# Minibinder mutations against a Bacteroidota blue (type 1) copper domain-containing protein

Target sequence: MKYTLIIVFLFVLSSCVYNNNKEDLPTPSLGGSANNGLNKTTVNALASSFSPASITVSIGDTVEWINNTGFHNVNGTLTTFPSNPVPFGNAVANSPWTYIFVFTIAGTYSYQCDVHAPGMAGTIIVQ

Starting binder sequence: SNMSPDERFDEKMSELQEATIDFLERFRENPEAAGISKEEAKKVLAAFAEQARKIREEYKKAKQ

Structure prediction before any mutation:
């Protein structure tokens, strides 16, 4: 019963409650409101590093990885980082690409670029 | 189904992530069309977060 309501709730959300004011979101700026649960934070994949390499975000925040520099990926899999609360990441690909993930579970997440590991790595602290 | 616990977990988490991203993109793109407040949007995100926790707990039980 409880899980059936959650499934129906998700469908209703995508069709019935998707009426909101994007311009009036409670985010005065992406940089200034990163901890309120509706923000997007950007991480750049540079030649051999993620910038910034460590970020702290709020539960519900989106992280957007942007690659304009070469062959990279985001590997936050449980195979490589078994202490991550949930897995995330994308396949190795040449620039340009963008990868987006919404962090809904609090904890500390580690990830790396598989092409440039171990030196190209990062941390997301979700609180 | 013939899915392993790992495959079921990955499928459920991927579907939930796609739904969460779709909600946030639509909310950010056209908030007036959605007709919900920022506080209501946070409640929707909390519901997605609860579902993610339940999927993770189901996976942990299946892997014991």
């Amino acid at each position: 019963m409880k899980y059936t309501l959650i499934i129906v709730f998700l469908f209703v959300l995508s069709s019935c409650v998707y009426n909101n004011n994007k311009e009036d979101l409670p985010t005065p700026s992406l940089g200034g409101s990163a901890n309120n649960g509706l923000n997007k934070t950007t991480v750049n994949a540079l030649a051999s590093s993620f910038s910034p390499a460590s970020i702290t975000v709020s539960i519900g925040d989106t992280v957007e990885w942007i690659n304009n520099t070469g062959f990279h990926n985001v590997n936050g899999t449980l195979t490589t980082f078994p202490s991550n609360p949930v897995p995330f990441g994308n396949a190795v690909a040449n620039s340009p690409w963008t990868y987006i993930f919404v962090f809904t579970i609090a904890g500390t997440y580690s990830y790396q670029c598989d092409v440039h590991a171990p030196g190209m790595a990062g941390t997301i602290i979700v609180q | 189904s013939n899915m392993s616990p790992d495959e079921r977990f990955d499928e459920k988490m991927s579907e939930l992530q796609e739904a969460t991203i779709d909600f946030l993109e639509r909310f950010r793109e056209n908030p007036e069309a959605a007709g919900i407040s920022k506080e209501e949007a946070k409640k929707v995100l909390a519901a997605f977060a609860e579902q993610a926790r339940k999927i993770r707990e189901e996976y942990k039980k299946a892997k014991q």

All structures were computed, and each mutation's effects were inferred from those predictions rather than measured.

## Step 1: p.Arg26Tyr + p.Ala34Ile

Binder Arg26, in helix 1, and Ala34, in the connecting loop, had no steady target contacts. Their replacement was predicted to be deleterious, and the starting design remained the baseline. The variant could not be placed reliably on the target, which the original contacts did not explain.

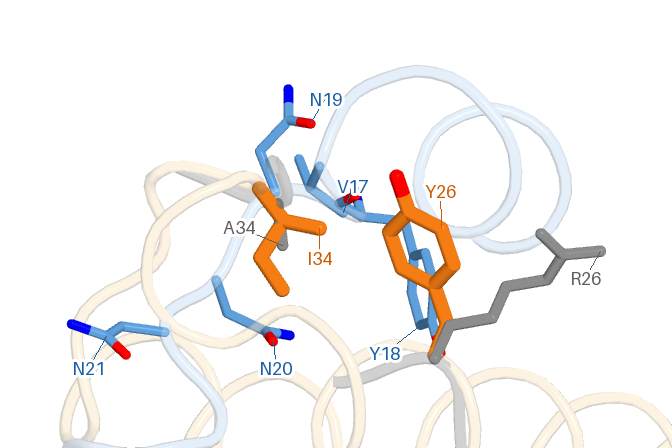
p.Arg26Tyr + p.Ala34Ile near target Val17 to Asn21, with old side chains gray, new ones orange and target residues blue. The close-ups each come from a single predicted structure, whose polar contacts are dashed; the discussion ignores those that don't recur across predictions.

## Step 2: p.Arg28Phe + p.Leu45Phe

Binder Arg28, in helix 1, hydrogen-bonded to target Thr62 and the Leu38 backbone, while Leu45, in helix 2, rested against that same leucine. Computed binding went down, and the pair was discarded. No dependable pose emerged; phenylalanine cannot donate arginine's side-chain hydrogen bonds, which may have contributed.

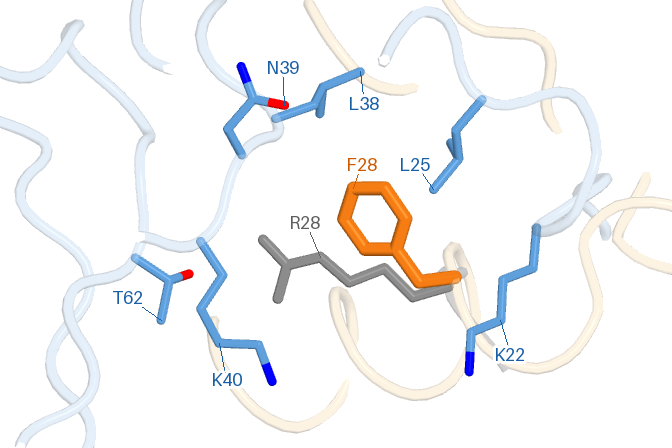
p.Arg28Phe with target Leu38, Asn39, Lys40 and Thr62.

## Step 3: p.Glu29Lys + p.Lys38Pro

Binder Glu29, in helix 1, lacked a steady partner, and Lys38, in helix 2, lay against target Leu38. The variant scored below the baseline and was dropped. Its placement was uncertain, possibly because proline restricted the backbone or removed lysine's long packing surface.

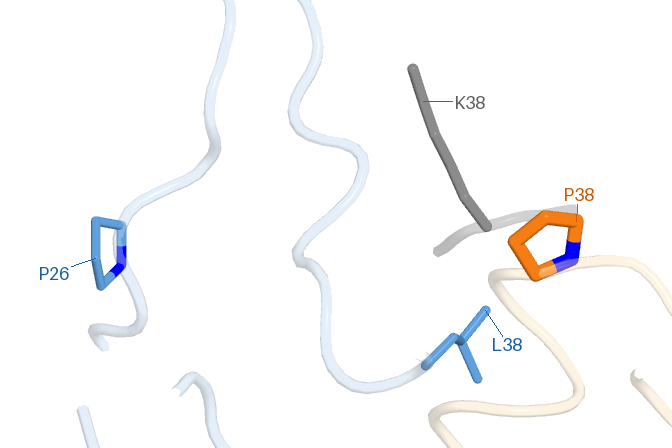
p.Lys38Pro with target Pro26 and Leu38.

## Step 4: p.Glu11Arg + p.Ala34Ser

Neither binder Glu11, in helix 1, nor loop residue Ala34 touched the target consistently. This pair was predicted to be beneficial and entered the baseline. The pose shifted, but neither new residue found a steady partner, leaving the gain unexplained by direct contacts.

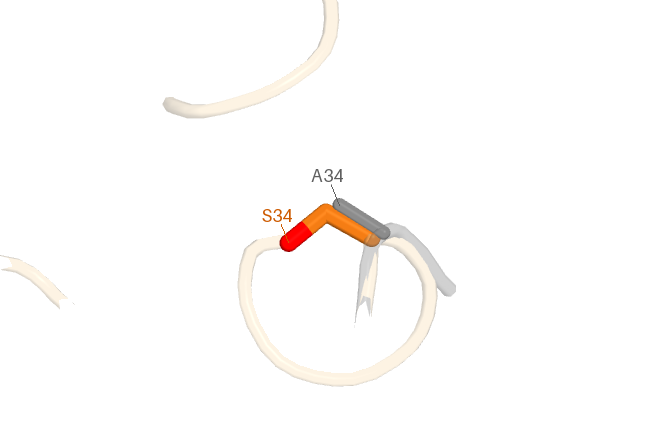
p.Ala34Ser, with no target residue close enough to draw.

## Step 5: p.Gln51Tyr + p.Ala52Lys

In binder helix 2, Gln51 grazed target Phe9 and Ala52 sat against target Ile105. Predicted affinity fell sharply, so the baseline stood. No reliable pose was obtained; a long, charged lysine may have suited the nonpolar Ile105 surface poorly, although the tyrosine could also have been responsible.

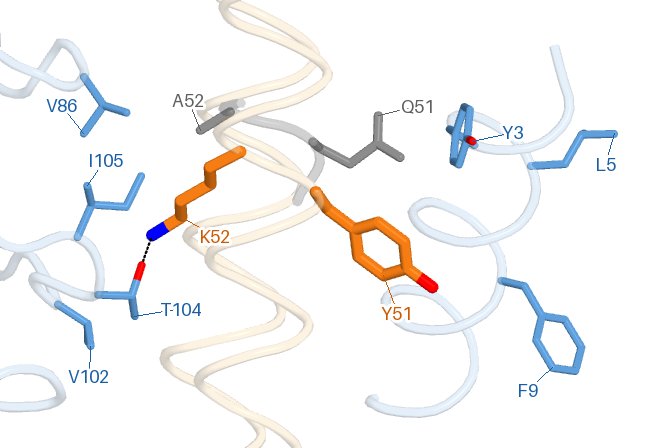
p.Gln51Tyr + p.Ala52Lys with target Phe9, Val86, Thr104 and Ile105.

## Step 6: p.Phe9Leu + p.Ala49Arg

Binder Phe9, in helix 1, contacted target Pro87, and Ala49, in helix 2, contacted target Thr104. The mutations were predicted to destabilize the complex severely and were rejected. The binding position became uncertain. Losing an aromatic ring against proline and crowding a site occupied by alanine were both plausible causes.

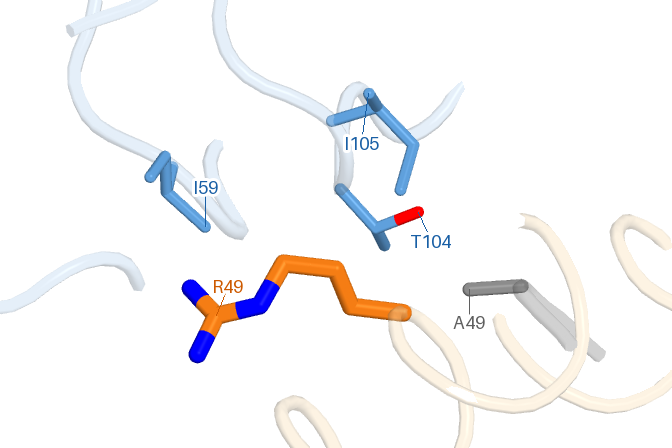
p.Ala49Arg with target Ile59, Thr104 and Ile105.

## Step 7: p.Lys38Trp + p.Ala52Phe

Binder Lys38 and Ala52 met target Leu38 and Ile105, respectively. With aromatic residues at both positions, the design scored far below the baseline and was set aside. It had no well-defined pose, suggesting that at least one ring was hard to accommodate despite its hydrophobic neighbor.

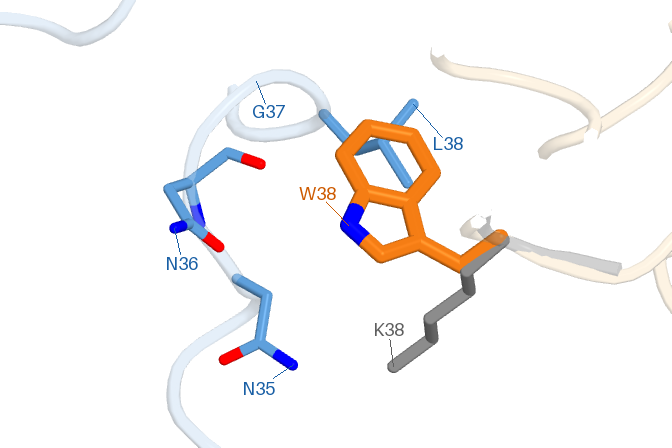
p.Lys38Trp with target Asn35 to Leu38.

## Step 8: p.Ala19Leu + p.Phe27Tyr + p.Ile36Leu

Binder Phe27, in helix 1, leaned on target Leu38; Ala19, in the same helix, and Ile36, in the loop, had no steady contacts. Computed binding went up substantially, and all three mutations were retained.

Tyr27 only brushed target Leu38, and neither new leucine engaged the target. In the shifted pose, however, binder Lys42, Leu45 and Ala46 gained packing against target Leu38, Leu30 and Pro28, respectively. The benefit may therefore have come from reseating helix 2, though no single mutation could be credited.

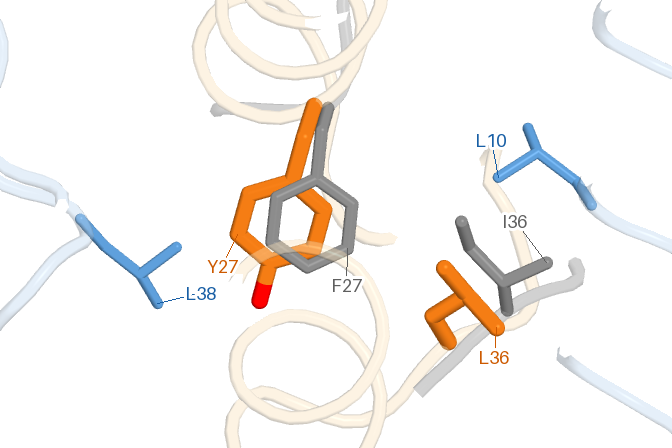
p.Phe27Tyr + p.Ile36Leu with target Leu10 and Leu38.

## Step 9: p.Glu25Arg + p.Ala52Leu

Binder Glu25, in helix 1, lightly touched target Ile100, and Ala52 still adjoined target Ile105. The pair was predicted to be strongly deleterious and was not kept.

Arg25 had no steady partner, while Leu52 reached target Val86 as well as Ile105. The pose moved, separating binder Lys42 from target Leu38 and binder Leu45 from target Leu30 and Gly37. Extra bulk at position 52 may have displaced the rest of helix 2.

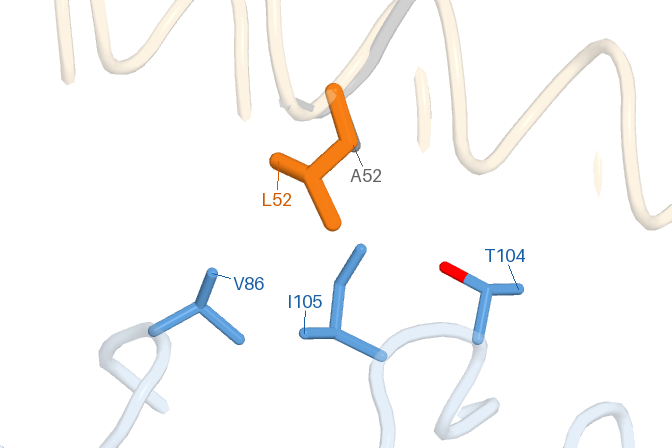
p.Ala52Leu with target Val86, Thr104 and Ile105.

## Step 10: p.Arg28Ile + p.Arg53His

Binder Arg28 hydrogen-bonded to target Thr62 and the backbones of Leu38 and Asn39; Arg53, in helix 2, lay on target Ile105. Predicted affinity fell steeply, leaving the baseline unchanged. As in step 2, no trustworthy pose remained, consistent with a need for hydrogen bonding at position 28, although neither step isolated it.

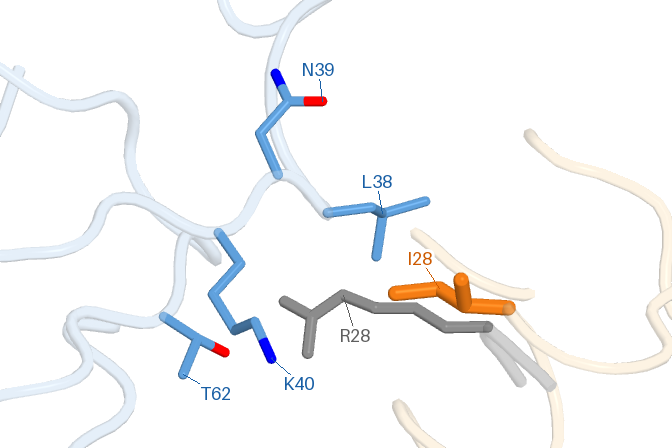
p.Arg28Ile with target Leu38, Asn39, Lys40 and Thr62.

## Step 11: p.Phe9Arg + p.Lys38Arg + p.Ala46Lys

Binder Phe9 contacted target Pro87, Lys38 contacted target Leu38, and Ala46, in helix 2, met target Pro28, Ser29 and Leu30. Computed binding went down greatly, and the variant was discarded. It adopted a different pose in which none of the new residues made steady contact. Long, charged side chains may have disrupted the largely nonpolar packing at positions 9 and 46.

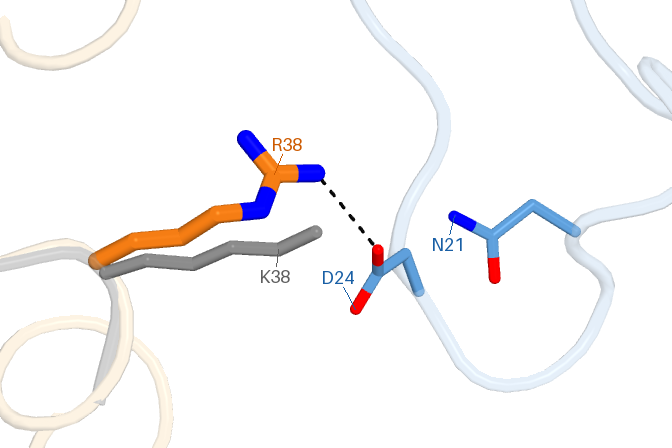
p.Lys38Arg with target Asn21 and Asp24.

## Step 12: p.Asp22Glu + p.Ala41Val

Binder Asp22, in helix 1, had no steady partner, and Ala41, in helix 2, skimmed target Leu38. The variant scored well below the baseline and was dropped.

Both positions kept the same limited involvement, but a pose shift parted binder Lys42 from target Leu38 and binder Leu45 from target Leu30 and Gly60. Branched valine, less favorable in helices than alanine, may have disturbed these neighbors.

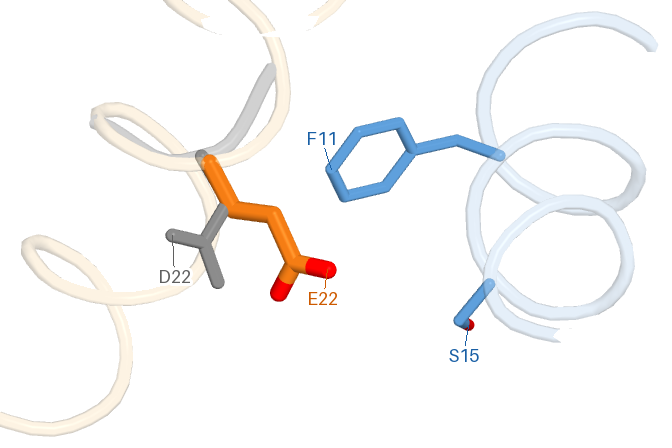
p.Asp22Glu with target Phe11 and Ser15.

## Step 13: p.Asp22Ser + p.Ala52Gly

Binder Asp22 again lacked steady contacts, while Ala52 rested on target Ile105. A large destabilization of the complex was predicted, and the baseline stood.

The pose shifted; Ser22 found no partner and Gly52 scarcely reached Ile105. Together with the larger replacements, this suggested that alanine's methyl group fitted position 52 well. However, both steps altering Asp22 also lowered predicted binding, so an indirect role there remained possible.

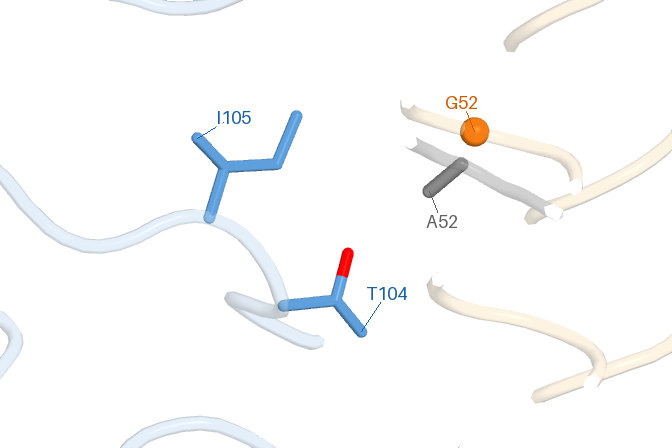
p.Ala52Gly with target Thr104 and Ile105.

## Step 14: p.Leu45Gln + p.Arg53Gln

Binder Leu45 packed against target Leu30, Gly37 and Gly60, and Arg53 against target Ile105. Predicted affinity rose, and both glutamines joined the baseline.

Gln45 kept the glycine contacts but not Leu30, and Gln53 stayed on Ile105. As the pose adjusted, binder Glu25 formed a salt bridge with target Lys40, Arg28 packed against that lysine, and Leu24 reached target Leu38. These additions apparently outweighed the lost contacts of binder Met13, Arg28 and Lys38 with target Val86, Asn39 and Leu38, respectively.

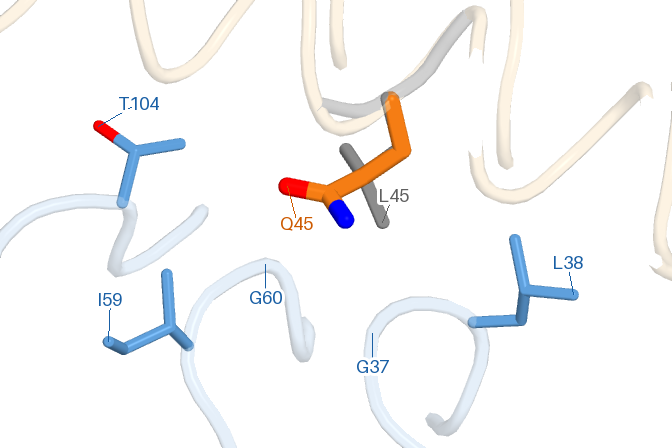
p.Leu45Gln with target Gly37, Leu38, Ile59, Gly60 and Thr104.

## Step 15: p.Lys42Asn + p.Arg56Tyr

In binder helix 2, Lys42 hydrogen-bonded to the target Ala34 backbone and touched Asn35 and Leu38. Arg56 hydrogen-bonded to the target Pro85 backbone and packed against Pro85, Val86 and Ile105. The pair was predicted to be highly deleterious and was rejected.

Asn42 reached only Leu38, and Tyr56 preserved the packing without the hydrogen bond. The shifted pose also broke the Glu25 salt bridge and binder Lys38's hydrogen bond to target Asn35. New contacts, including backbone hydrogen bonds to target Asn39 and Gly60, seemingly did not compensate.

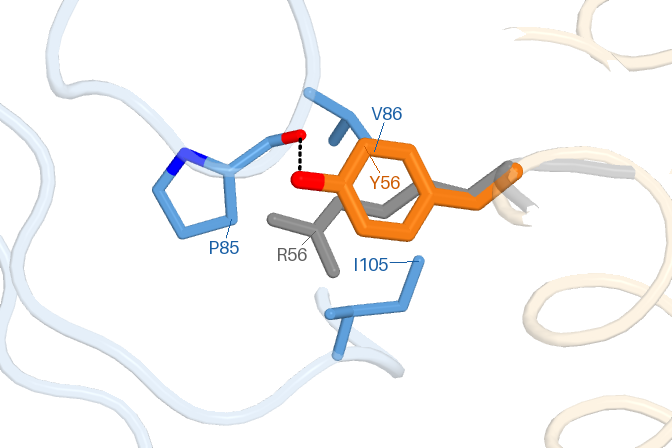
p.Arg56Tyr with target Pro85, Val86 and Ile105.

## Step 16: p.Leu16Pro + p.Gln45Met + p.Arg56Phe

Binder Leu16, in helix 1, had no steady contact; Gln45 met target Gly37 and Gly60, and Arg56 held target Pro85, Val86 and Ile105. Computed binding went down sharply, and the mutations were discarded.

Met45 exchanged target Gly37 for Leu30, and Phe56 kept the packing but lost the Pro85 hydrogen bond. The pose shifted and the Glu25 salt bridge disappeared again. Pro16 made no steady contact but may have distorted helix 1.

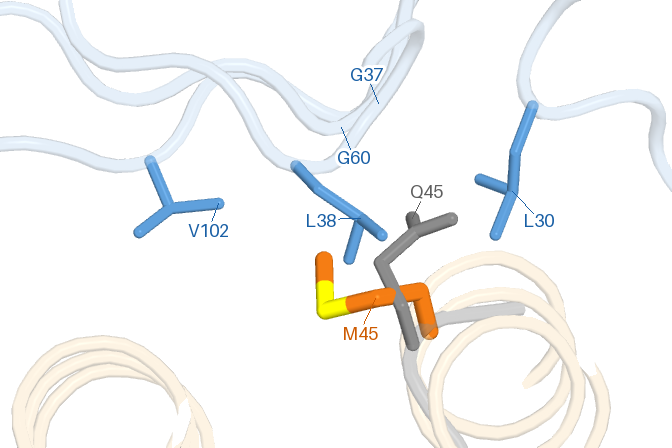
p.Gln45Met with target Leu30, Gly37, Leu38, Gly60 and Val102.

## Final design

The best design came from step 14 and also carried the mutations from steps 4 and 8. It scored far above the starting binder, with a confidently predicted interface.

Final binder sequence: SNMSPDERFDRKMSELQELTIDFLERYRENPEASGLSKEEAKKVQAAFAEQAQKIREEYKKAKQ

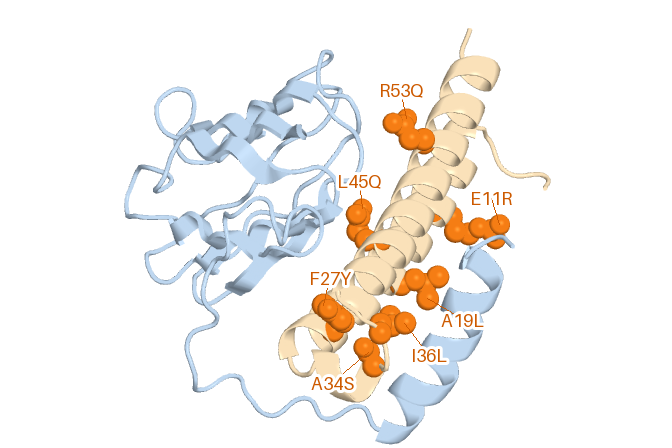
The final complex, with the target pale blue, the binder pale orange and side chains differing from the start as orange spheres.

## What the predictions favored

On binder helix 1, the modelled interface used Gln17, Thr20, Ile21 and Leu24 to cover the target's hydrophobic Ile100 to Val102 strand, with Gln17 also hydrogen-bonding to its backbone; these positions were never varied. The predictions favored aromatic Phe9 against target Pro87, acidic Glu25 opposite target Lys40, and Arg28 bonding to target Thr62 and the Leu38 backbone.

On helix 2, they favored long hydrogen-bond donors at binder positions 38, 42 and 56, facing the target's Ala34 to Leu38 and Pro85 loops. Alanine suited positions 41, 49 and 52, against target Leu38, Thr104 and Ile105, and glutamines were favored together at 45 and 53.

Because mutations were always combined, individual preferences remained inferences. The predictions argued against prolines in the helices, resizing those alanines, and trading hydrogen-bonding arginines 28 and 56 for hydrophobic or aromatic side chains.